Client: I have a nanobody design against a DUF2604 domain-containing protein from Nitrososphaeria, possibly just one domain of it. How does the nanobody sit on it?

The target sequence is: MSSQSSNQDTRGNTPRFQVIFVIQGREFPVTVNANQAIRGAVQQALHDSGNQGSADGWQLRTEDGHLLDLQQSFESQGITSTVKLFLSKGAGRGG

The starting nanobody is: EVQLVESGGGLVQAGGSLRLSCVASGITISNSGMAWYRQPPGNERDWVATIDSRRTYYADSVKGRFTVSRDNAKNTLYLQMNSLEPEDTATYYCWDFDSQIWGQGTLVTVSS

Predicted complex (target, then binder):
């Protein structure tokens, strides 16, 4: 089809899914689209958990420990369906 | 337009089982992720379980005891609750990701 206004003025029909953020042992689901930037969802989960401020200084990891880039979209990091992700302060200290 | 109707709640002894149902209309559940939440008396609504396509996830407090599933032919979401504990007492709600609609809730009371 031609490039007329068939899908441009609707937010794309991107399926919604949940990222279940684990923060300090508690779970905070955020409903997202795959093309959404990860940082925004992280900020929502931090707010929901009572952690104010920006996502700066926090690290987001998959269950198997893979670090995710908060400046990228979920889909660019291979996240396109519901998943648990782990959010922690990135101080790198053992205790 | 979209309606979610929970049922199956009731009074049950600790260690017992219940199966909750959430019948959906106005959506086709096979195309949408859905979740169960619960609200204990006097507390905020807590996430319980999520089903999305073929993946399921559970809050740690219910993992191994609760199972979420769906029957696409009946357009119904289920929560099988086994080994119930008094801490599971709550009103249980289903939630649809796309419409962001809650059901009316069904009360589960677990006595010791």
């Amino acid at each position: 089809m031609s490039s007329q206004s068939s899908n441009q003025d609707t937010r794309g029909n991107t399926p919604r899914f949940q990222v279940i953020f684990v923060i300090q042992g508690r779970e905070f689901p955020v409903t997202v689209n795959a093309n959404q930037a990860i940082r925004g969802a992280v900020q929502q989960a931090l707010h929901d958990s009572g952690n104010q401020g920006s996502a700066d200084g926090w690290q987001l990891r998959t269950e198997d420990g893979h670090l995710l880039d908060l400046q990228q979209s979920f889909e660019s990091q291979g996240i396109t369906s519901t998943v648990k992700l782990f959010l922690s302060k990135g101080a790198g200290r053992g205790g | 337009e979209v309606q979610l109707v929970e049922s199956g709640g009731g009074l049950v002894q600790a260690g017992g089982s219940l199966r909750l149902s959430c019948v959906a209309s106005g959506i086709t559940i096979s195309n949408s992720g859905m979740a169960w939440y619960r609200q204990p008396p006097g507390n905020e609504r807590d996430w319980v379980a999520t089903i999305d396509s073929r993946r399921t996830y559970y809050a740690d407090s219910v993992k191994g005891r609760f199972t979420v599933s769906r029957d696409n032919a009946k357009n119904t979401l289920y929560l099988q609750m086994n080994s119930l504990e008094p801490e599971d007492t709550a009103t249980y709600y289903c939630w649809d990701f796309d419409s962001q609609i809650w059901g009316q809730g069904t009360l589960v009371t677990v006595s010791s």

Consultant: Every structure and binding outcome here comes from a prediction model, and none from an assay. Numbering runs sequentially along each chain, without an antibody scheme.

The nanobody lies against the target's strands and a neighbouring loop. In its framework, Tyr37 hydrogen-bonds to target Gln18 and touches Pro29, while Trp47 rests on target Ile20, Glu27 and Pro29. Framework Asp60 makes a salt bridge to target Lys84 and a backbone hydrogen bond to Glu27, despite sharing that glutamate's charge. In CDR2, Thr50 bonds to target Gln18, and Asp52, Arg55, Tyr57 and Tyr58 line the target from Ser81 to Lys84. Phe97 of CDR3 covers target Arg16, Phe17 and Gln18.

Client: Each mutation is in the nanobody, and each mutant is compared with the parent sequence, meaning the best so far. What happens on changing aspartate 52 to glutamine?

Consultant: Predicted binding is far weaker. Asp52 hydrogen-bonds to target Thr82 and sits snugly against it, whereas the mutant has no reliable pose. Glutamine is longer and uncharged, and either difference could spoil that close polar contact.

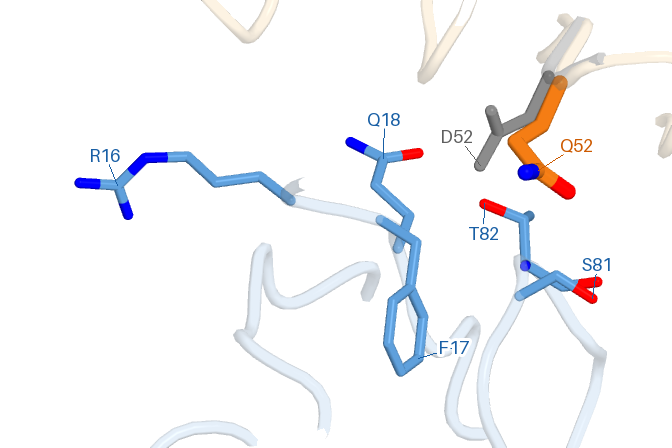
Aspartate 52 to glutamine near target Gln18, Ser81 and Thr82, with the old side chain gray, the new one orange and target residues blue. The close-ups each come from a single predicted structure, whose polar contacts are dashed; only those that persist from model to model count as bonds in the text.

Client: What about tyrosine 58 to aspartate?

Consultant: That mutant is inferior by the score, and its placement is uncertain. Tyr58 bonds to target Lys84 through its backbone, which aspartate could also do, so the contacts don't explain the loss.

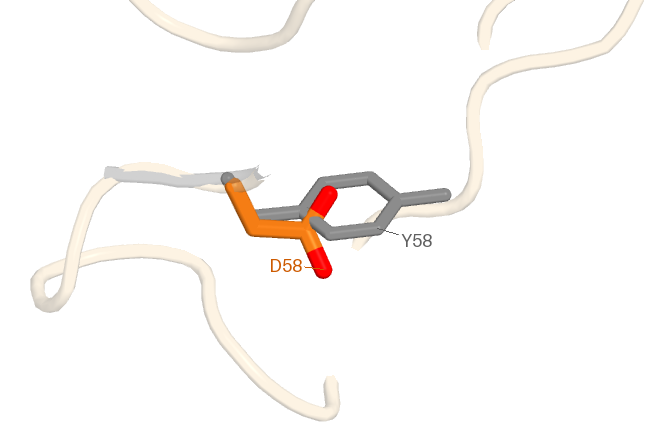
Tyrosine 58 to aspartate, with no target residue near enough to draw.

Client: And phenylalanine 97 to tryptophan?

Consultant: Predicted binding becomes much weaker. Phe97 lies across target Arg16, Phe17 and Gln18, but with tryptophan the model finds no convincing arrangement. The double ring may be too bulky for that spot.

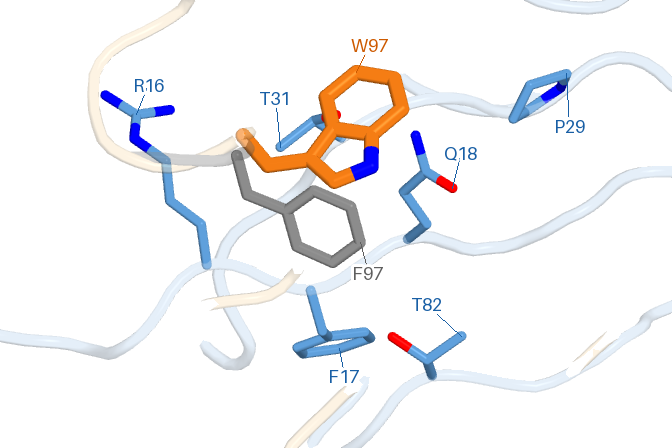
Phenylalanine 97 to tryptophan, with target Arg16, Phe17, Gln18 and Thr31 among the residues shown.

Client: How does tyrosine 57 to leucine fare?

Consultant: It is far superior by the score and becomes the parent sequence. Tyr57 touches target Ile20, Thr82 and Val83 and hydrogen-bonds to the Thr82 backbone. Leucine gives up Ile20 and the hydrogen bond but stays against Thr82 and Val83, and nanobody Thr50 now nestles against target Gln18. A compact nonpolar side chain suits the valine and the threonine's methyl group, and may let the surfaces settle together better.

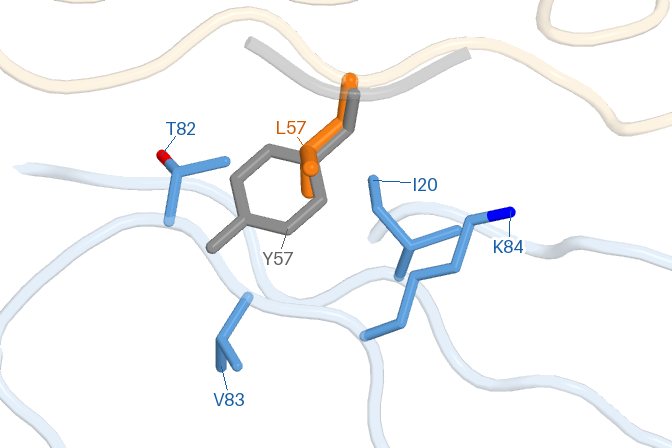
Tyrosine 57 to leucine beside target Ile20, Thr82, Val83 and Lys84.

Client: With Leu57 in place, what does phenylalanine 97 to aspartate do?

Consultant: It makes predicted binding far weaker. In this parent, Phe97 contacts target Arg16, Phe17, Gln18 and Thr31, and its backbone bonds to Arg16. Aspartate might seem a natural partner for the arginine, yet no dependable pose emerges. The position probably needs nonpolar surface more than an opposite charge.

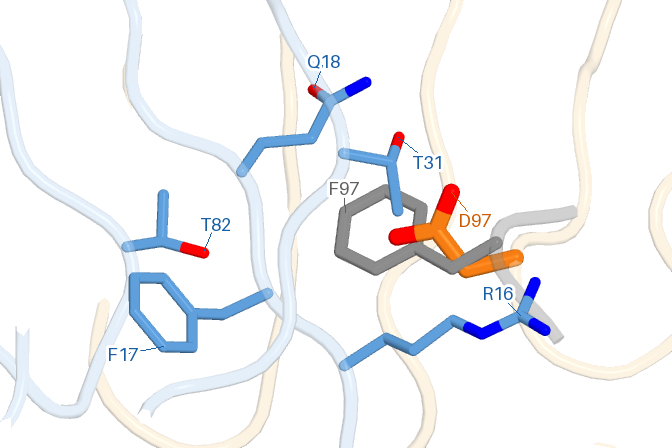
Phenylalanine 97 to aspartate beside target Arg16, Phe17, Gln18 and Thr31.

Client: What comes of arginine 55 to tyrosine?

Consultant: The mutant is markedly inferior by the score. Arg55 hydrogen-bonds to the backbone of target Thr82, while the tyrosine version cannot be placed with confidence. A rigid ring probably cannot reproduce the flexible reach and hydrogen-bond donors of arginine.

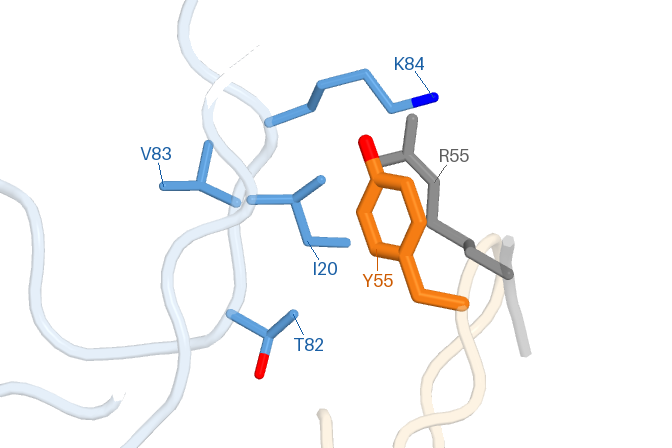
Arginine 55 to tyrosine, shown with target Ile20, Thr82, Val83 and Lys84.

Client: And phenylalanine 97 to leucine?

Consultant: Predicted binding is stronger, so Leu97 joins Leu57 in the parent sequence. Leucine keeps the contacts with target Arg16, Phe17 and Thr31, but loses Gln18 and the backbone bond to Arg16. Nanobody Trp95 moves into contact with Gln18 instead. Taken with tryptophan and aspartate, this suggests that position 97 prefers a hydrophobic side chain of modest size.

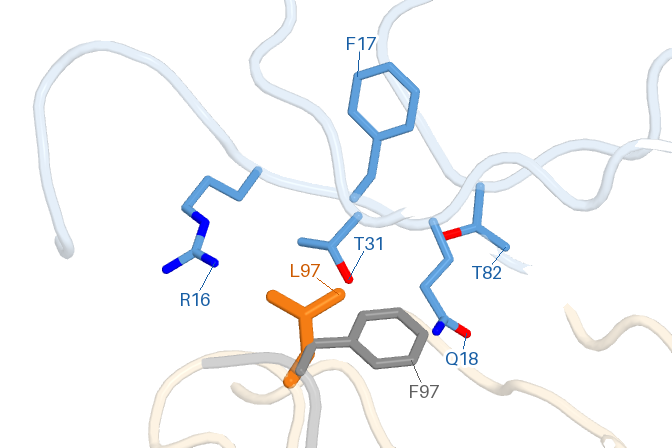
Phenylalanine 97 to leucine beside target Arg16, Phe17, Gln18 and Thr31.

Client: What about its neighbour, aspartate 98 to leucine?

Consultant: Here predicted binding is much weaker, with no trustworthy pose. Asp98 only grazes target Arg16, which hardly accounts for so large a loss. Its negative charge may complement the arginine, or it may help shape CDR3.

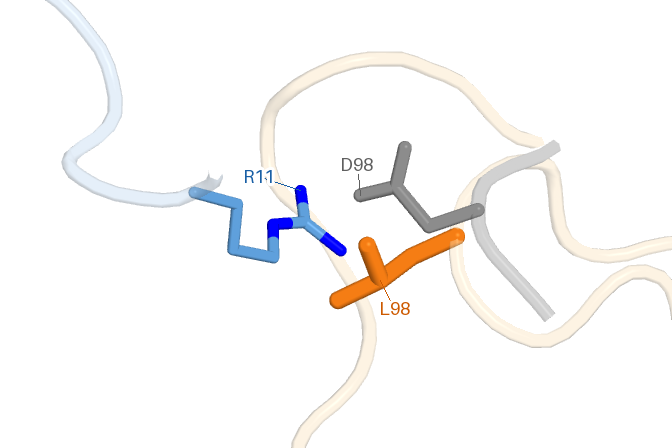
Aspartate 98 to leucine, shown with target Arg11.

Client: In CDR1, what does serine 32 to arginine do?

Consultant: Predicted binding is essentially unchanged, and the parent sequence keeps serine. Neither side chain makes a consistent contact with the target, which probably explains why the extra length and charge count for so little.

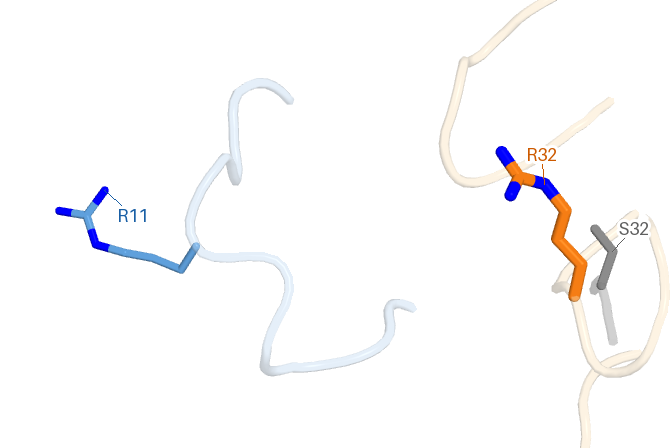
Serine 32 to arginine, shown with target Arg11.

Client: And glycine 33 to threonine?

Consultant: This one is superior by the score, and Thr33 is carried forward with the two leucines. Gly33 has no lasting contact with the target, while threonine just brushes target Thr82. So light a touch explains little. Replacing a flexible glycine with a branched residue may also steady CDR1.

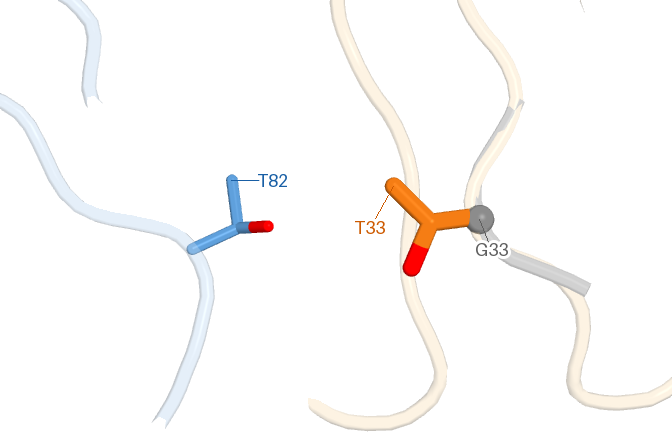
Glycine 33 to threonine near target Thr82.

Client: How does tyrosine 58 to aspartate behave in this parent sequence?

Consultant: The mutant is about level by the score, so tyrosine stays. Both residues make the backbone hydrogen bond to target Lys84. The same mutation is unfavorable in the starting design, so its effect depends on the surrounding sequence. Perhaps the improved interface tolerates it more easily.

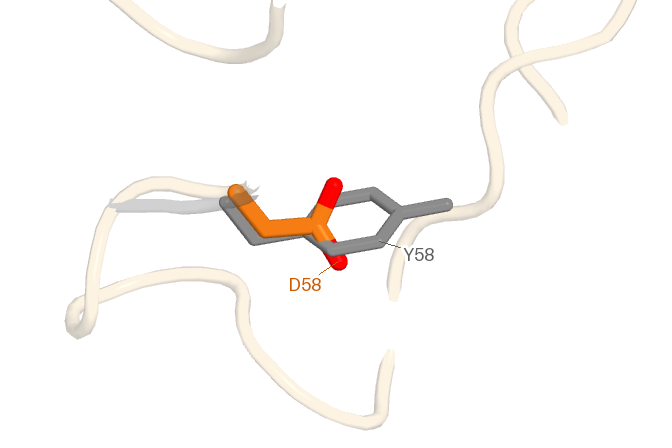
Tyrosine 58 to aspartate, with no target residue within drawing range.

Client: What happens with aspartate 52 to leucine?

Consultant: Predicted binding is far weaker. Asp52 now hydrogen-bonds to the backbone of target Thr82, and the mutant has no well-defined pose. Leucine's side chain cannot form hydrogen bonds, and it would probably leave a polar backbone group without a partner.

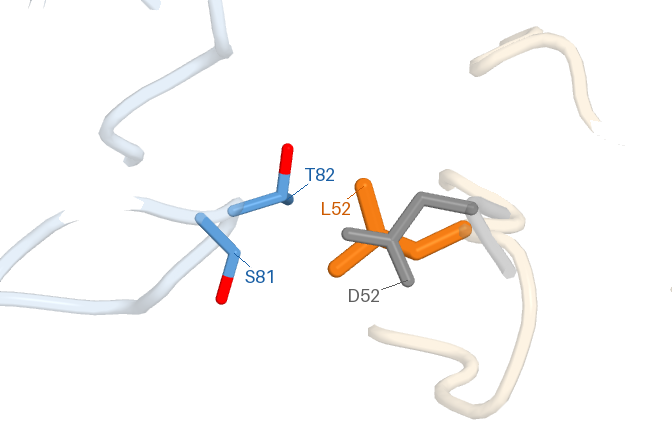
Aspartate 52 to leucine beside target Ser81 and Thr82.

Client: And glutamine 100 to tryptophan?

Consultant: By the score, it is greatly inferior. Gln100 in CDR3 makes only glancing contact with target Arg16, yet tryptophan leaves the docking unresolved. The large ring might crowd the edge of the interface or disturb the loop, though the contacts don't establish either.

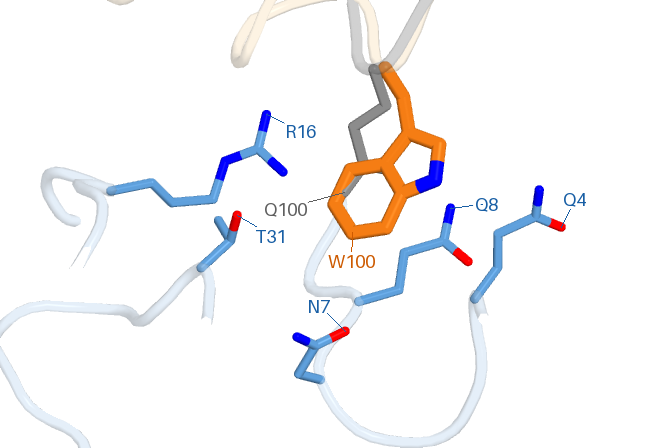
Glutamine 100 to tryptophan, shown with target Gln4, Asn7, Gln8, Arg16 and Thr31.

Client: What about tyrosine 58 to histidine?

Consultant: There is no appreciable change in predicted binding, and the mutation is not kept. The backbone bond to target Lys84 persists, and nanobody Arg54 picks up a contact with target Ser81 without evident benefit. In this parent, position 58 seems to contribute mainly through its backbone.

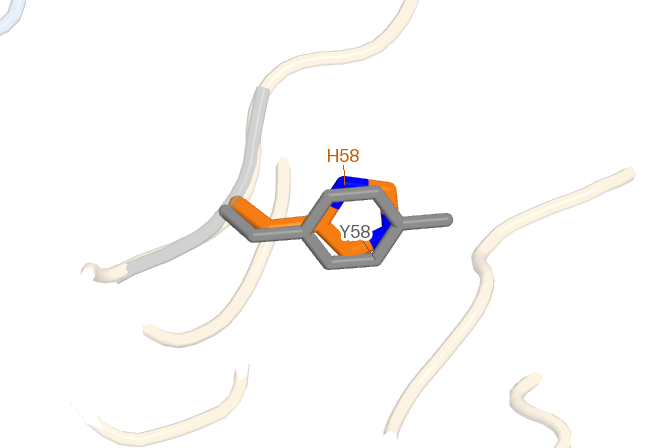
Tyrosine 58 to histidine, with no target residue close enough to appear.

Client: How does aspartate 52 to asparagine turn out?

Consultant: Predicted binding is much weaker. In place of Asp52 bonded to the backbone of target Thr82, there is no credible pose. Asparagine is nearly the same size, but replaces a charged oxygen with an amide nitrogen. Since glutamine and leucine also do poorly, the carboxylate itself probably matters, perhaps as a strong hydrogen-bond acceptor.

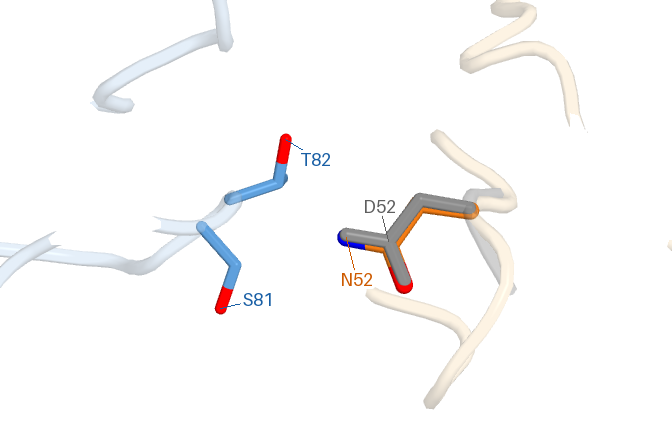
Aspartate 52 to asparagine beside target Ser81 and Thr82.

Client: And glutamine 100 to histidine?

Consultant: That mutant is far inferior by the score, and the model cannot settle its position. The faint contact between Gln100 and target Arg16 again explains little. Histidine is much smaller than tryptophan, so bulk alone is an unlikely cause. The position may need glutamine's flexibility or its amide.

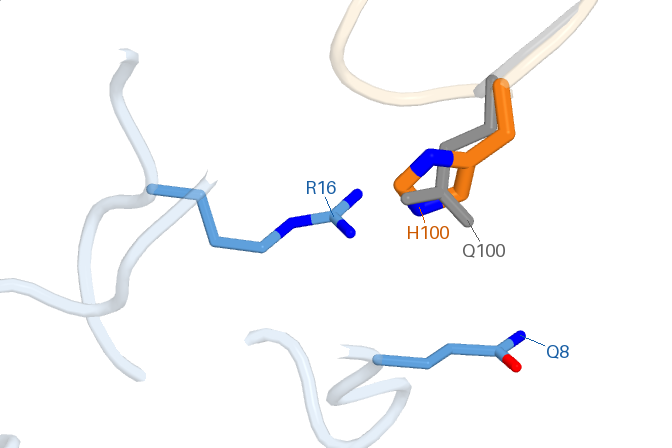
Glutamine 100 to histidine, shown with target Gln8 and Arg16.

Client: What does leucine 57 to glutamate do?

Consultant: It leaves predicted binding far weaker. Leu57 rests on target Thr82 and Val83, whereas the glutamate mutant has no reliable pose. Pressing a charge against that partly nonpolar patch is probably costly, since the carboxylate would have to shed water.

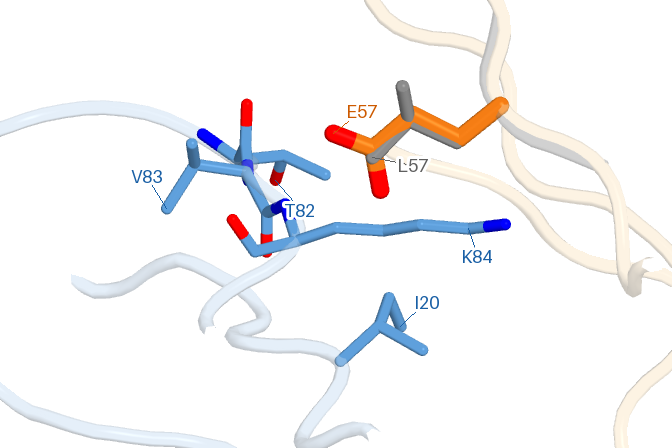
Leucine 57 to glutamate beside target Ile20, Thr82, Val83 and Lys84.

Client: Which design comes out best overall?

Consultant: The one combining tyrosine 57 to leucine, phenylalanine 97 to leucine and glycine 33 to threonine. Its predicted binding is far stronger than the starting design's, and its interface is modelled with confidence.

Its sequence is: EVQLVESGGGLVQAGGSLRLSCVASGITISNSTMAWYRQPPGNERDWVATIDSRRTLYADSVKGRFTVSRDNAKNTLYLQMNSLEPEDTATYYCWDLDSQIWGQGTLVTVSS

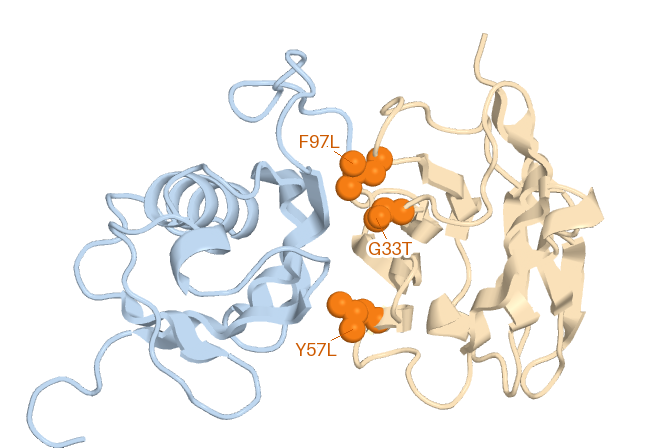
The whole final complex, with the target pale blue, the nanobody pale orange and the side chains that differ from the start as orange spheres.

Client: So what does this target want from a binder?

Consultant: The predictions favor medium-sized hydrophobic side chains at two spots: nanobody Leu57 on target Thr82 and Val83, and Leu97 on target Arg16, Phe17 and Thr31. They also favor keeping nanobody Asp52 and Arg55, which both bond to the backbone of target Thr82, with threonine at position 33.

The rest of the modelled interface rests on positions that no mutant probes. Nanobody Tyr37 and Thr50 hydrogen-bond to target Gln18, with Trp95 lying against it. Nanobody Trp47 covers target Ile20, Glu27, Pro29 and Lys84, and Asp60 pairs with that lysine.

Nanobody position 32 tolerates arginine, and position 58 accepts aspartate or histidine once the three mutations are present. The predictions argue against an acidic residue at 57 or 97, tryptophan at 97, tyrosine at 55, and even a conservative replacement of Asp52. They also favor leaving nanobody Asp98, whose backbone bonds to target Arg16 in the final design, and Gln100 as they are, because even a light contact can belong to a sensitive position.